User: How does a small protein grip a surface that mixes greasy side chains with charges of both signs? My target is ureidoglycolate hydrolase from a Spirochaetota bacterium, and I have a 79-residue minibinder.

Target sequence: METKALKCVTADKDNIGDYGTLVFTDNKTPGYESKEFSFWNRLGEMALSETASVCLVESHKTDRLTSSVFERHLNTSETLIPTDDIVIIIALPGKNGNKEPDWDTVKAFRIKKGDAIILSKEVWHYAPMAVNGTVRTFVVFNTNTPEKDNVSLDSQELYSFIYEVEL

Starting binder: MAEVVRLRIEAAADPDNFRDAKVDFVVELRAAGGGGNAAAYDEYRRLRRRAERETGFDPRDPDSFIDLLREFLAWLERQ

A model of the two together, with the target as the first chain:
């Protein structure tokens, strides 16, 4: 069984590409600003086909940041709103009907506290991983996505390798 | 599950279909595990771990894959 290293990069507008939309305010002028608050409109938009649900993932810190599971959703984008830094492993859709990820595109992104990410439809991903300790990540996607719109596979089962993220 | 496994064994015997048959099987196995057949998923993983230890199982080798699936099918048919 092989362990493949993934060098983690902090997500920014230049490196996120087709993986999704980074939600951030750095160097963006608010659309409205007063003494009490600032408002940024349309930092990102979700592709949804029905009512969305707000869900939560609680990630626990582990000694090693390893994963081999990937999943995708065909009918929904997926927004992750972490309460502290997270790492997420993401891959673009593979050729041949997206039966598996394009393994040449697998990347590990660190999403900073205060940012969020909107994963594109059909993008392969798994659970966010903790960096600084237990982290709660709010997740928004179509209602019933886990039950009705989920395909999951495992690189260890398919090819006897796993990923390990290097921070 | 047994019928799915038979179909994937048959498909994997053709080298041109092996990769797709393996992907389809893993997707179907994981769906079954989440859909209330956790026992079958756990048994497949147990058989796989044993094959890795005892026979030098290689998931890139169609014969290794087919042999493992035949063992899993035999277990399914006893349930």
């Amino acid at each position: 069984m092989e362990t493949k290293a993934l060098k983690c990069v902090t997500a920014d507008k230049d490196n996120i590409g087709d993986y999704g939309t980074l939600v951030f305010t750095d160097n963006k002028t608010p659309g409205y600003e007063s003494k009490e608050f600032s408002f940024w409109n349309r930092l990102g938009e979700m592709a949804l086909s029905e009512t969305a649900s707000v869900c939560l993932v609680e990630s626990h810190k582990t000694d090693r940041l390893t994963s081999s599971v990937f999943e995708r959703h065909l009918n929904t984008s997926e927004t992750l709103i972490p309460t502290d830094d997270i790492v997420i492993i993401i891959a673009l859709p593979g050729k041949n009907g997206n039966k598996e990820p394009d393994w040449d595109t697998v990347k590990a992104f660190r999403i900073k506290k205060g940012d969020a990410i909107i994963l594109s439809k059909e993008v392969w991903h798994y659970a966010p991983m903790a960096v600084n300790g237990t982290v709660r990540t709010f997740v928004v996607f179509n209602t019933n996505t886990p039950e009705k719109d989920n395909v999951s596979l495992d690189s260890q089962e398919l090819y006897s390798f796993i990923y390990e993220v290097e921070l | 599950m047994a019928e799915v496994v038979r179909l994937r064994i048959e498909a994997a015997a053709d080298p041109d279909n092996f990769r797709d048959a393996k992907v389809d099987f893993v997707v179907e196995l994981r769906a079954a595990g989440g859909g209330g057949n956790a026992a079958a998923y756990d048994e497949y993983r147990r058989l796989r771990r044993r094959a890795e230890r005892e026979t030098g199982f290689d998931p890139r080798d169609p014969d290794s894959f087919i042999d493992l699936l035949r063992e899993f099918l035999a277990w399914l048919e006893r349930q």

Advisor: It has to cover nonpolar groups without stranding polar ones away from water. The target presents a strand running from V151 to D154, a helix from Q156 to Y159, and a loop carrying K99 and E100. All structures and outcomes here are computed predictions, plausible but unverified by measurement.

User: The starting design is our incumbent. In which direction does K22F/V27L push predicted binding?

Advisor: Downward, so the incumbent stays. Both changes lie in binder helix 2. F22 still rests against target L158 but cannot make lysine's hydrogen bond to that backbone. L27 leaves target V151 for K99, L153 and L158, while binder R19 loses its salt bridge to target E100. The lost polar contacts may matter, but neither change is isolated.

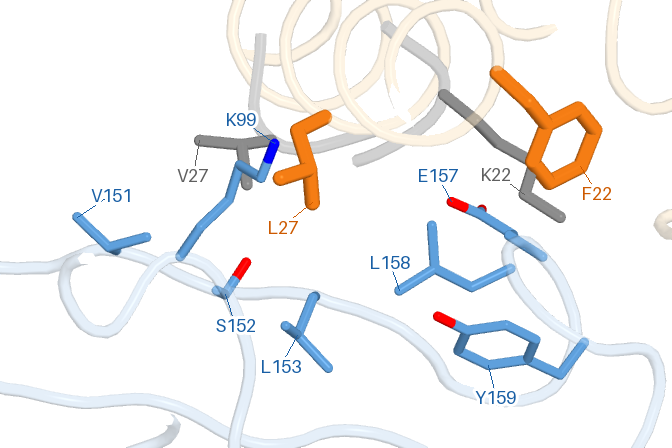
V27L and K22F are shown near target K99, V151, L153 and L158, with old side chains gray, new ones orange and target residues blue. Throughout, dashed lines are the polar contacts of just the one model drawn; a bond that most other predictions lack is treated as absent in the text.

User: How would you characterise the impact of D20R/R30E on the bound state?

Advisor: The modelled bound state is destabilised, and the pair is dropped. In helix 2, R30 forms a salt bridge with target D154 and a hydrogen bond with S152. E30 loses both and puts a negative charge beside D154, which suggests repulsion. D20 only grazes the target loop, and R20 finds no lasting partner.

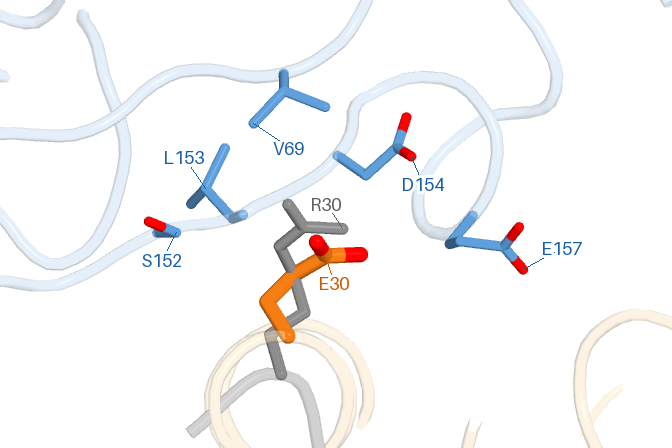
R30E is shown beside target V69, S152, L153 and D154.

User: I'm deciding whether to order V23I/R30Y. Is it expected to bind better or worse than the incumbent?

Advisor: Better; predicted binding improves, and it becomes the incumbent. In helix 2, the larger I23 keeps valine's contacts with target K99 and L158 and also reaches E100. Y30 trades arginine's salt bridge to target D154 for a hydrogen bond, while lying against V69 and S152. Binder R45 gains a salt bridge to target E157. Either new side chain may fit the surface more closely.

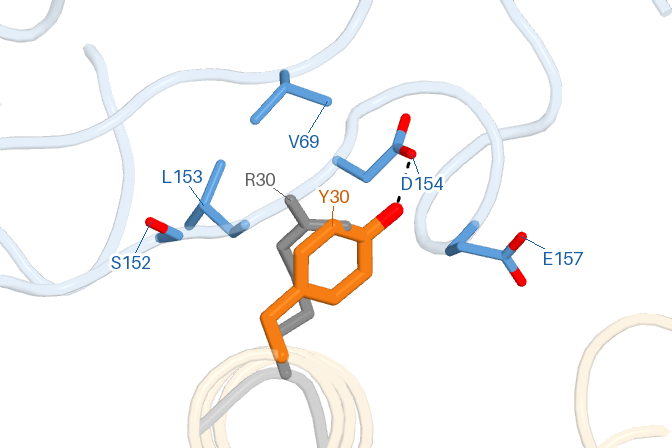
R30Y is shown beside target V69, S152, L153 and D154.

User: Does R19F/D20T weaken or strengthen the predicted association?

Advisor: It weakens it greatly in the model, so neither change is kept. R19, in helix 2, makes a salt bridge to target E100 and a hydrogen bond to Y159, whereas F19 merely leans on Y159. T20 exchanges a hydrogen bond to target N96 for contact with K99. Nonpolar contact seems a poor substitute for these polar links.

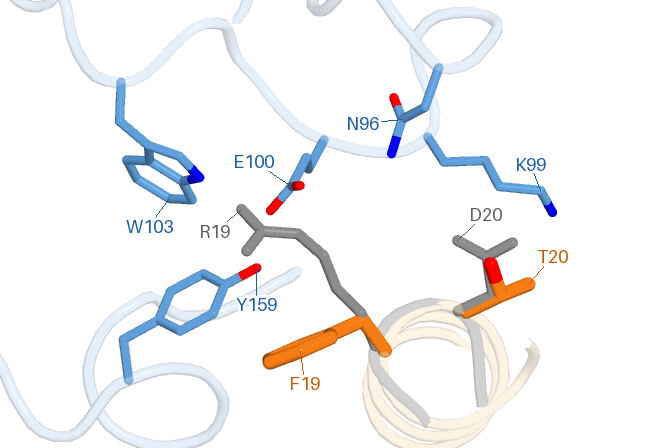
R19F and D20T are shown with target N96, K99, E100 and Y159.

User: In which direction does D20E alone push binding?

Advisor: Nowhere; predicted binding stays about level, and the incumbent keeps D20. The longer acid gives up the hydrogen bond to target N96 and forms a salt bridge with K99. One polar contact plausibly offsets the other.

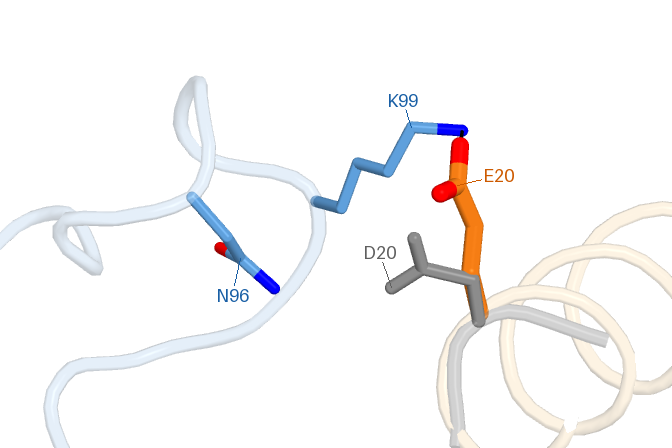
D20E is shown with target N96 and K99.

User: What impact does K22L have on the bound state?

Advisor: The computed bound state is stabilised, and L22 joins the incumbent. Leucine stays against target L158 while surrendering lysine's hydrogen bond to its backbone. Binder R19 now bonds to that backbone, losing its salt bridge to target E100, and binder P59 also meets L158. This single change earns the credit, probably because a compact nonpolar side chain suits the target's leucine.

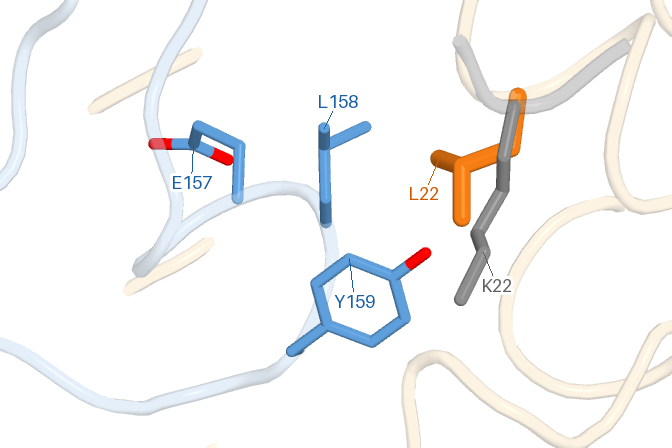
K22L is shown beside target E157, L158 and Y159.

User: Should I expect L22D/E52A to bind better or worse than the incumbent?

Advisor: Far worse; predicted binding drops sharply, and the incumbent stands. The variant cannot be placed reliably, so its contacts are unknown. Aspartate would put a charge where L22 covers target L158, a likely penalty. E52, in helix 3, only brushes target S160, though its replacement could contribute.

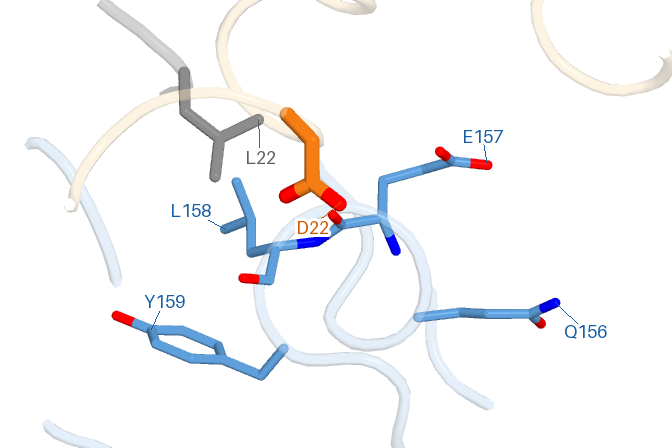
L22D is shown near target E157, L158 and Y159, with the variant overlaid on the earlier design's pose.

User: Does V26L/P59V weaken or strengthen the association?

Advisor: It is predicted to weaken it greatly, and is set aside. V26, in helix 2, nestles among target L153, E157 and L158, and leucine loses L153 despite being larger. The binder's loop residue P59 lies against target L158, Y159 and S160, whereas valine only skims E157 and L158. Polar links from binder R19, D20 and Y30 also disappear. Shape appears to matter here beyond simple greasiness.

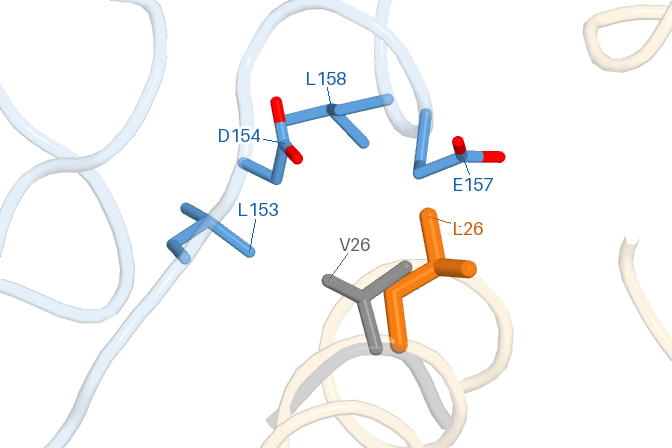
V26L is shown among target L153, D154, E157 and L158.

User: Which way does Y44I/R48M push binding?

Advisor: Steeply downward in the prediction, leaving the incumbent in place. Both positions lie in helix 3. Y44 has only glancing contact with target E157, but R48 forms a salt bridge with it and hydrogen bonds to S160 and the backbone of Q156 and E157. Methionine cannot reproduce that network, a likely cause, although the variant has no dependable bound structure to inspect.

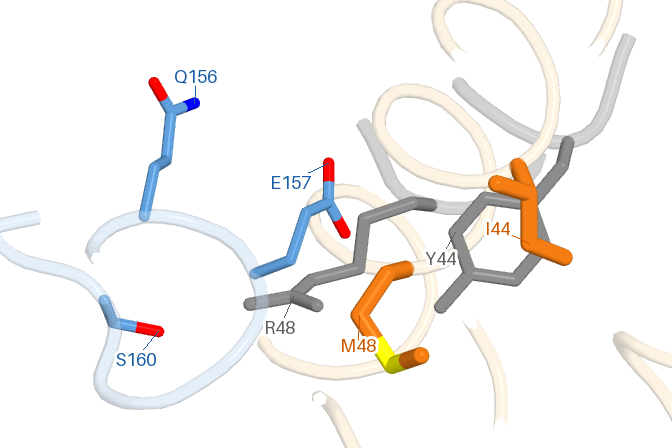
R48M and Y44I are shown near target Q156, E157 and S160, with the variant overlaid on the earlier design's pose.

User: How does R19L/L22Y affect the bound state?

Advisor: The modelled bound state is severely destabilised, and both changes are discarded. Leucine cannot supply R19's hydrogen bonds to target Y159 and the L158 backbone, and tyrosine is bulkier than the L22 that touches L158. Either could be responsible, since the model settles on no trustworthy arrangement.

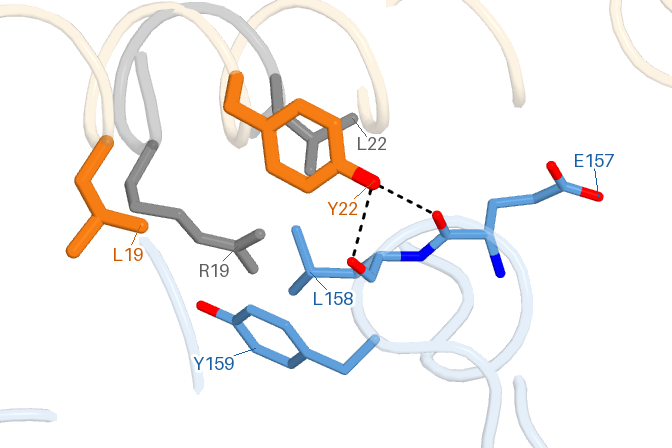
L22Y and R19L are shown with target E157, L158 and Y159.

User: If I order Y30R/Y44F, is it likely to bind better or worse than the incumbent?

Advisor: Much worse, by prediction, so both tyrosines stay. R30 recovers its salt bridge to target D154 and hydrogen bond to S152, while F44 makes no persistent contact. Elsewhere, binder R48 loses its salt bridge to target E157, and binder R19 shifts from the L158 backbone to E100. These mixed gains and losses do not clearly explain so large a drop.

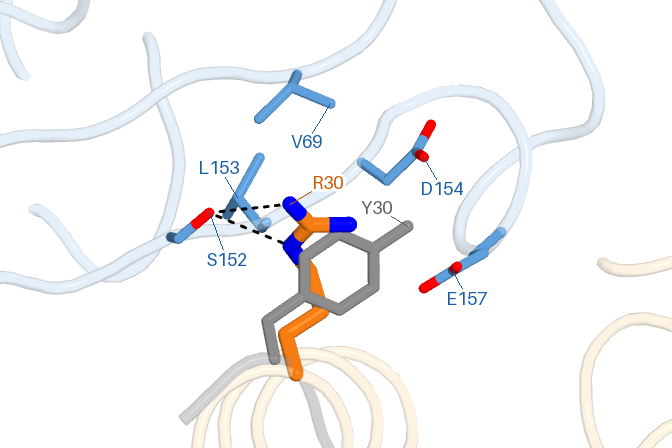
Y30R is shown beside target V69, S152, L153 and D154.

User: Does V26Y weaken or strengthen the association?

Advisor: It weakens the computed association greatly, and V26 is retained. Like leucine, tyrosine touches target E157 and L158 but loses L153. Again, binder R19 loses its hydrogen bond to the target's L158 backbone, and binder Y30 its bond to D154. This round isolates position 26 and suggests that extra bulk there displaces neighbouring contacts.

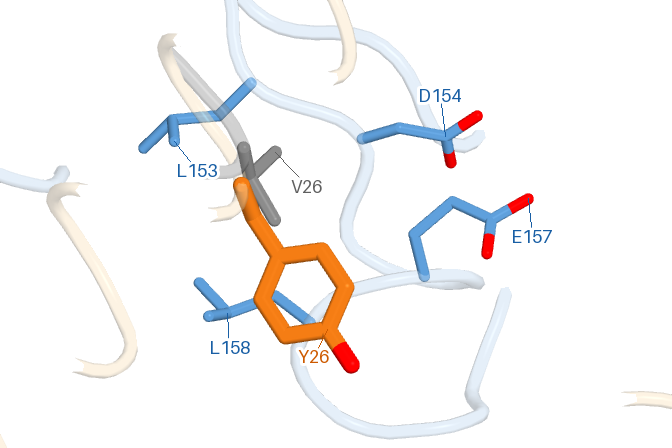
V26Y is shown among target L153, D154, E157 and L158.

User: In which direction does G34R/E52D push binding?

Advisor: Upward, in the prediction, making this the incumbent. G34, in helix 2, has no regular target partner, while arginine reaches out to hydrogen bond with target S152 and with both the side chain and backbone of N150. D52 makes no sustained contact, and binder R45 gains a salt bridge to target D154. The added reach of R34 is a plausible explanation, but the changes are not tested separately.

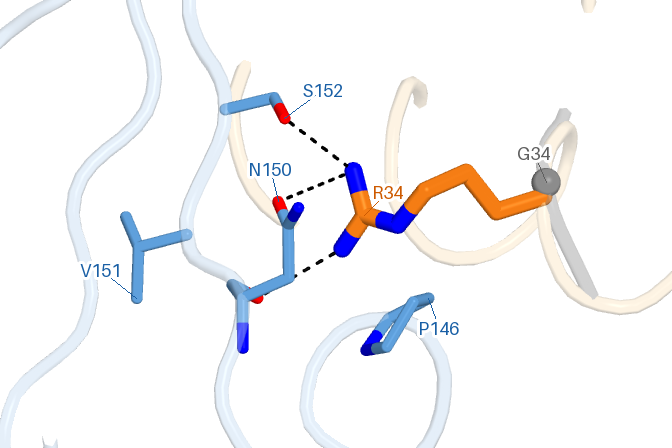
G34R is shown with target P146, N150, V151 and S152.

User: How would you characterise the impact of L22Y/D24Q on the bound state?

Advisor: The predicted bound state is destabilised, so the incumbent holds. Y22 keeps contact with target L158 and adds hydrogen bonds to E157, but Q24, in helix 2, loses aspartate's salt bridge to target K99. Binder V26 and Y30 also lose touch with target E157, and binder V27 with L153. The new hydrogen bonds apparently fail to repay those losses.

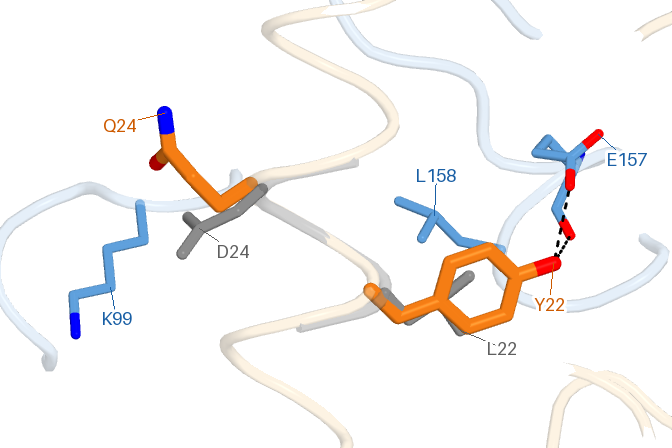
L22Y and D24Q are shown with target K99, E157 and L158.

User: Would D24M/R48L bind better or worse than the incumbent?

Advisor: Far worse; expected binding falls sharply, and the pair is rejected. No reliable complex emerges. Nonpolar replacements cannot preserve D24's salt bridge to target K99 or R48's network around target E157, so losing either or both is a reasonable explanation.

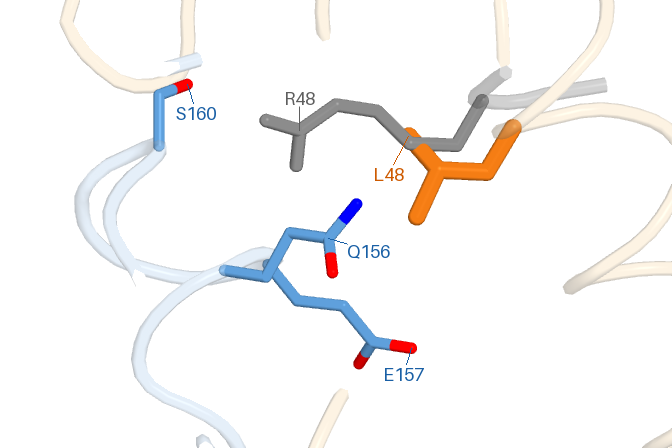
R48L is shown near target Q156, E157 and S160.

User: Which design comes out best overall?

Advisor: The one carrying K22L/V23I/R30Y/G34R/E52D. It is predicted to bind far better than the start, with a confidently modelled interface.

Final binder: MAEVVRLRIEAAADPDNFRDALIDFVVELYAAGRGGNAAAYDEYRRLRRRADRETGFDPRDPDSFIDLLREFLAWLERQ

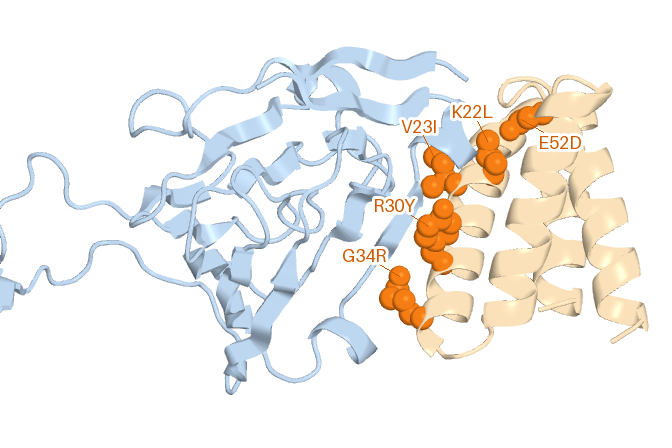
The whole final complex is shown with the target pale blue, the binder pale orange and side chains that differ from the start as orange spheres.

User: What does this target want from a binder?

Advisor: The predictions favor compact nonpolar side chains around target L153 and L158, supplied by binder L22, I23, V26 and V27 on helix 2 and by P59 in a loop. The cleanest evidence is for leucine over lysine at 22 and valine over tyrosine at 26.

Around that patch, they favor polar partners. Binder R19 and R48 donate hydrogen bonds to the backbone of the target helix, and R45 and R48 meet its nearby acids. Binder Y30 lies over the target strand and bonds to D154, while R34 reaches target N150 and S152. Acids at binder positions 20 and 24 face target K99, with aspartate and glutamate about equal at 20.

They disfavor extra bulk at 26, acids at 22 or 30, aromatic rings at 22, neutral replacements for D24, and nonpolar replacements for R19 or R48. Apart from bulk at 26, those warnings rest on paired changes, so each is less certain on its own.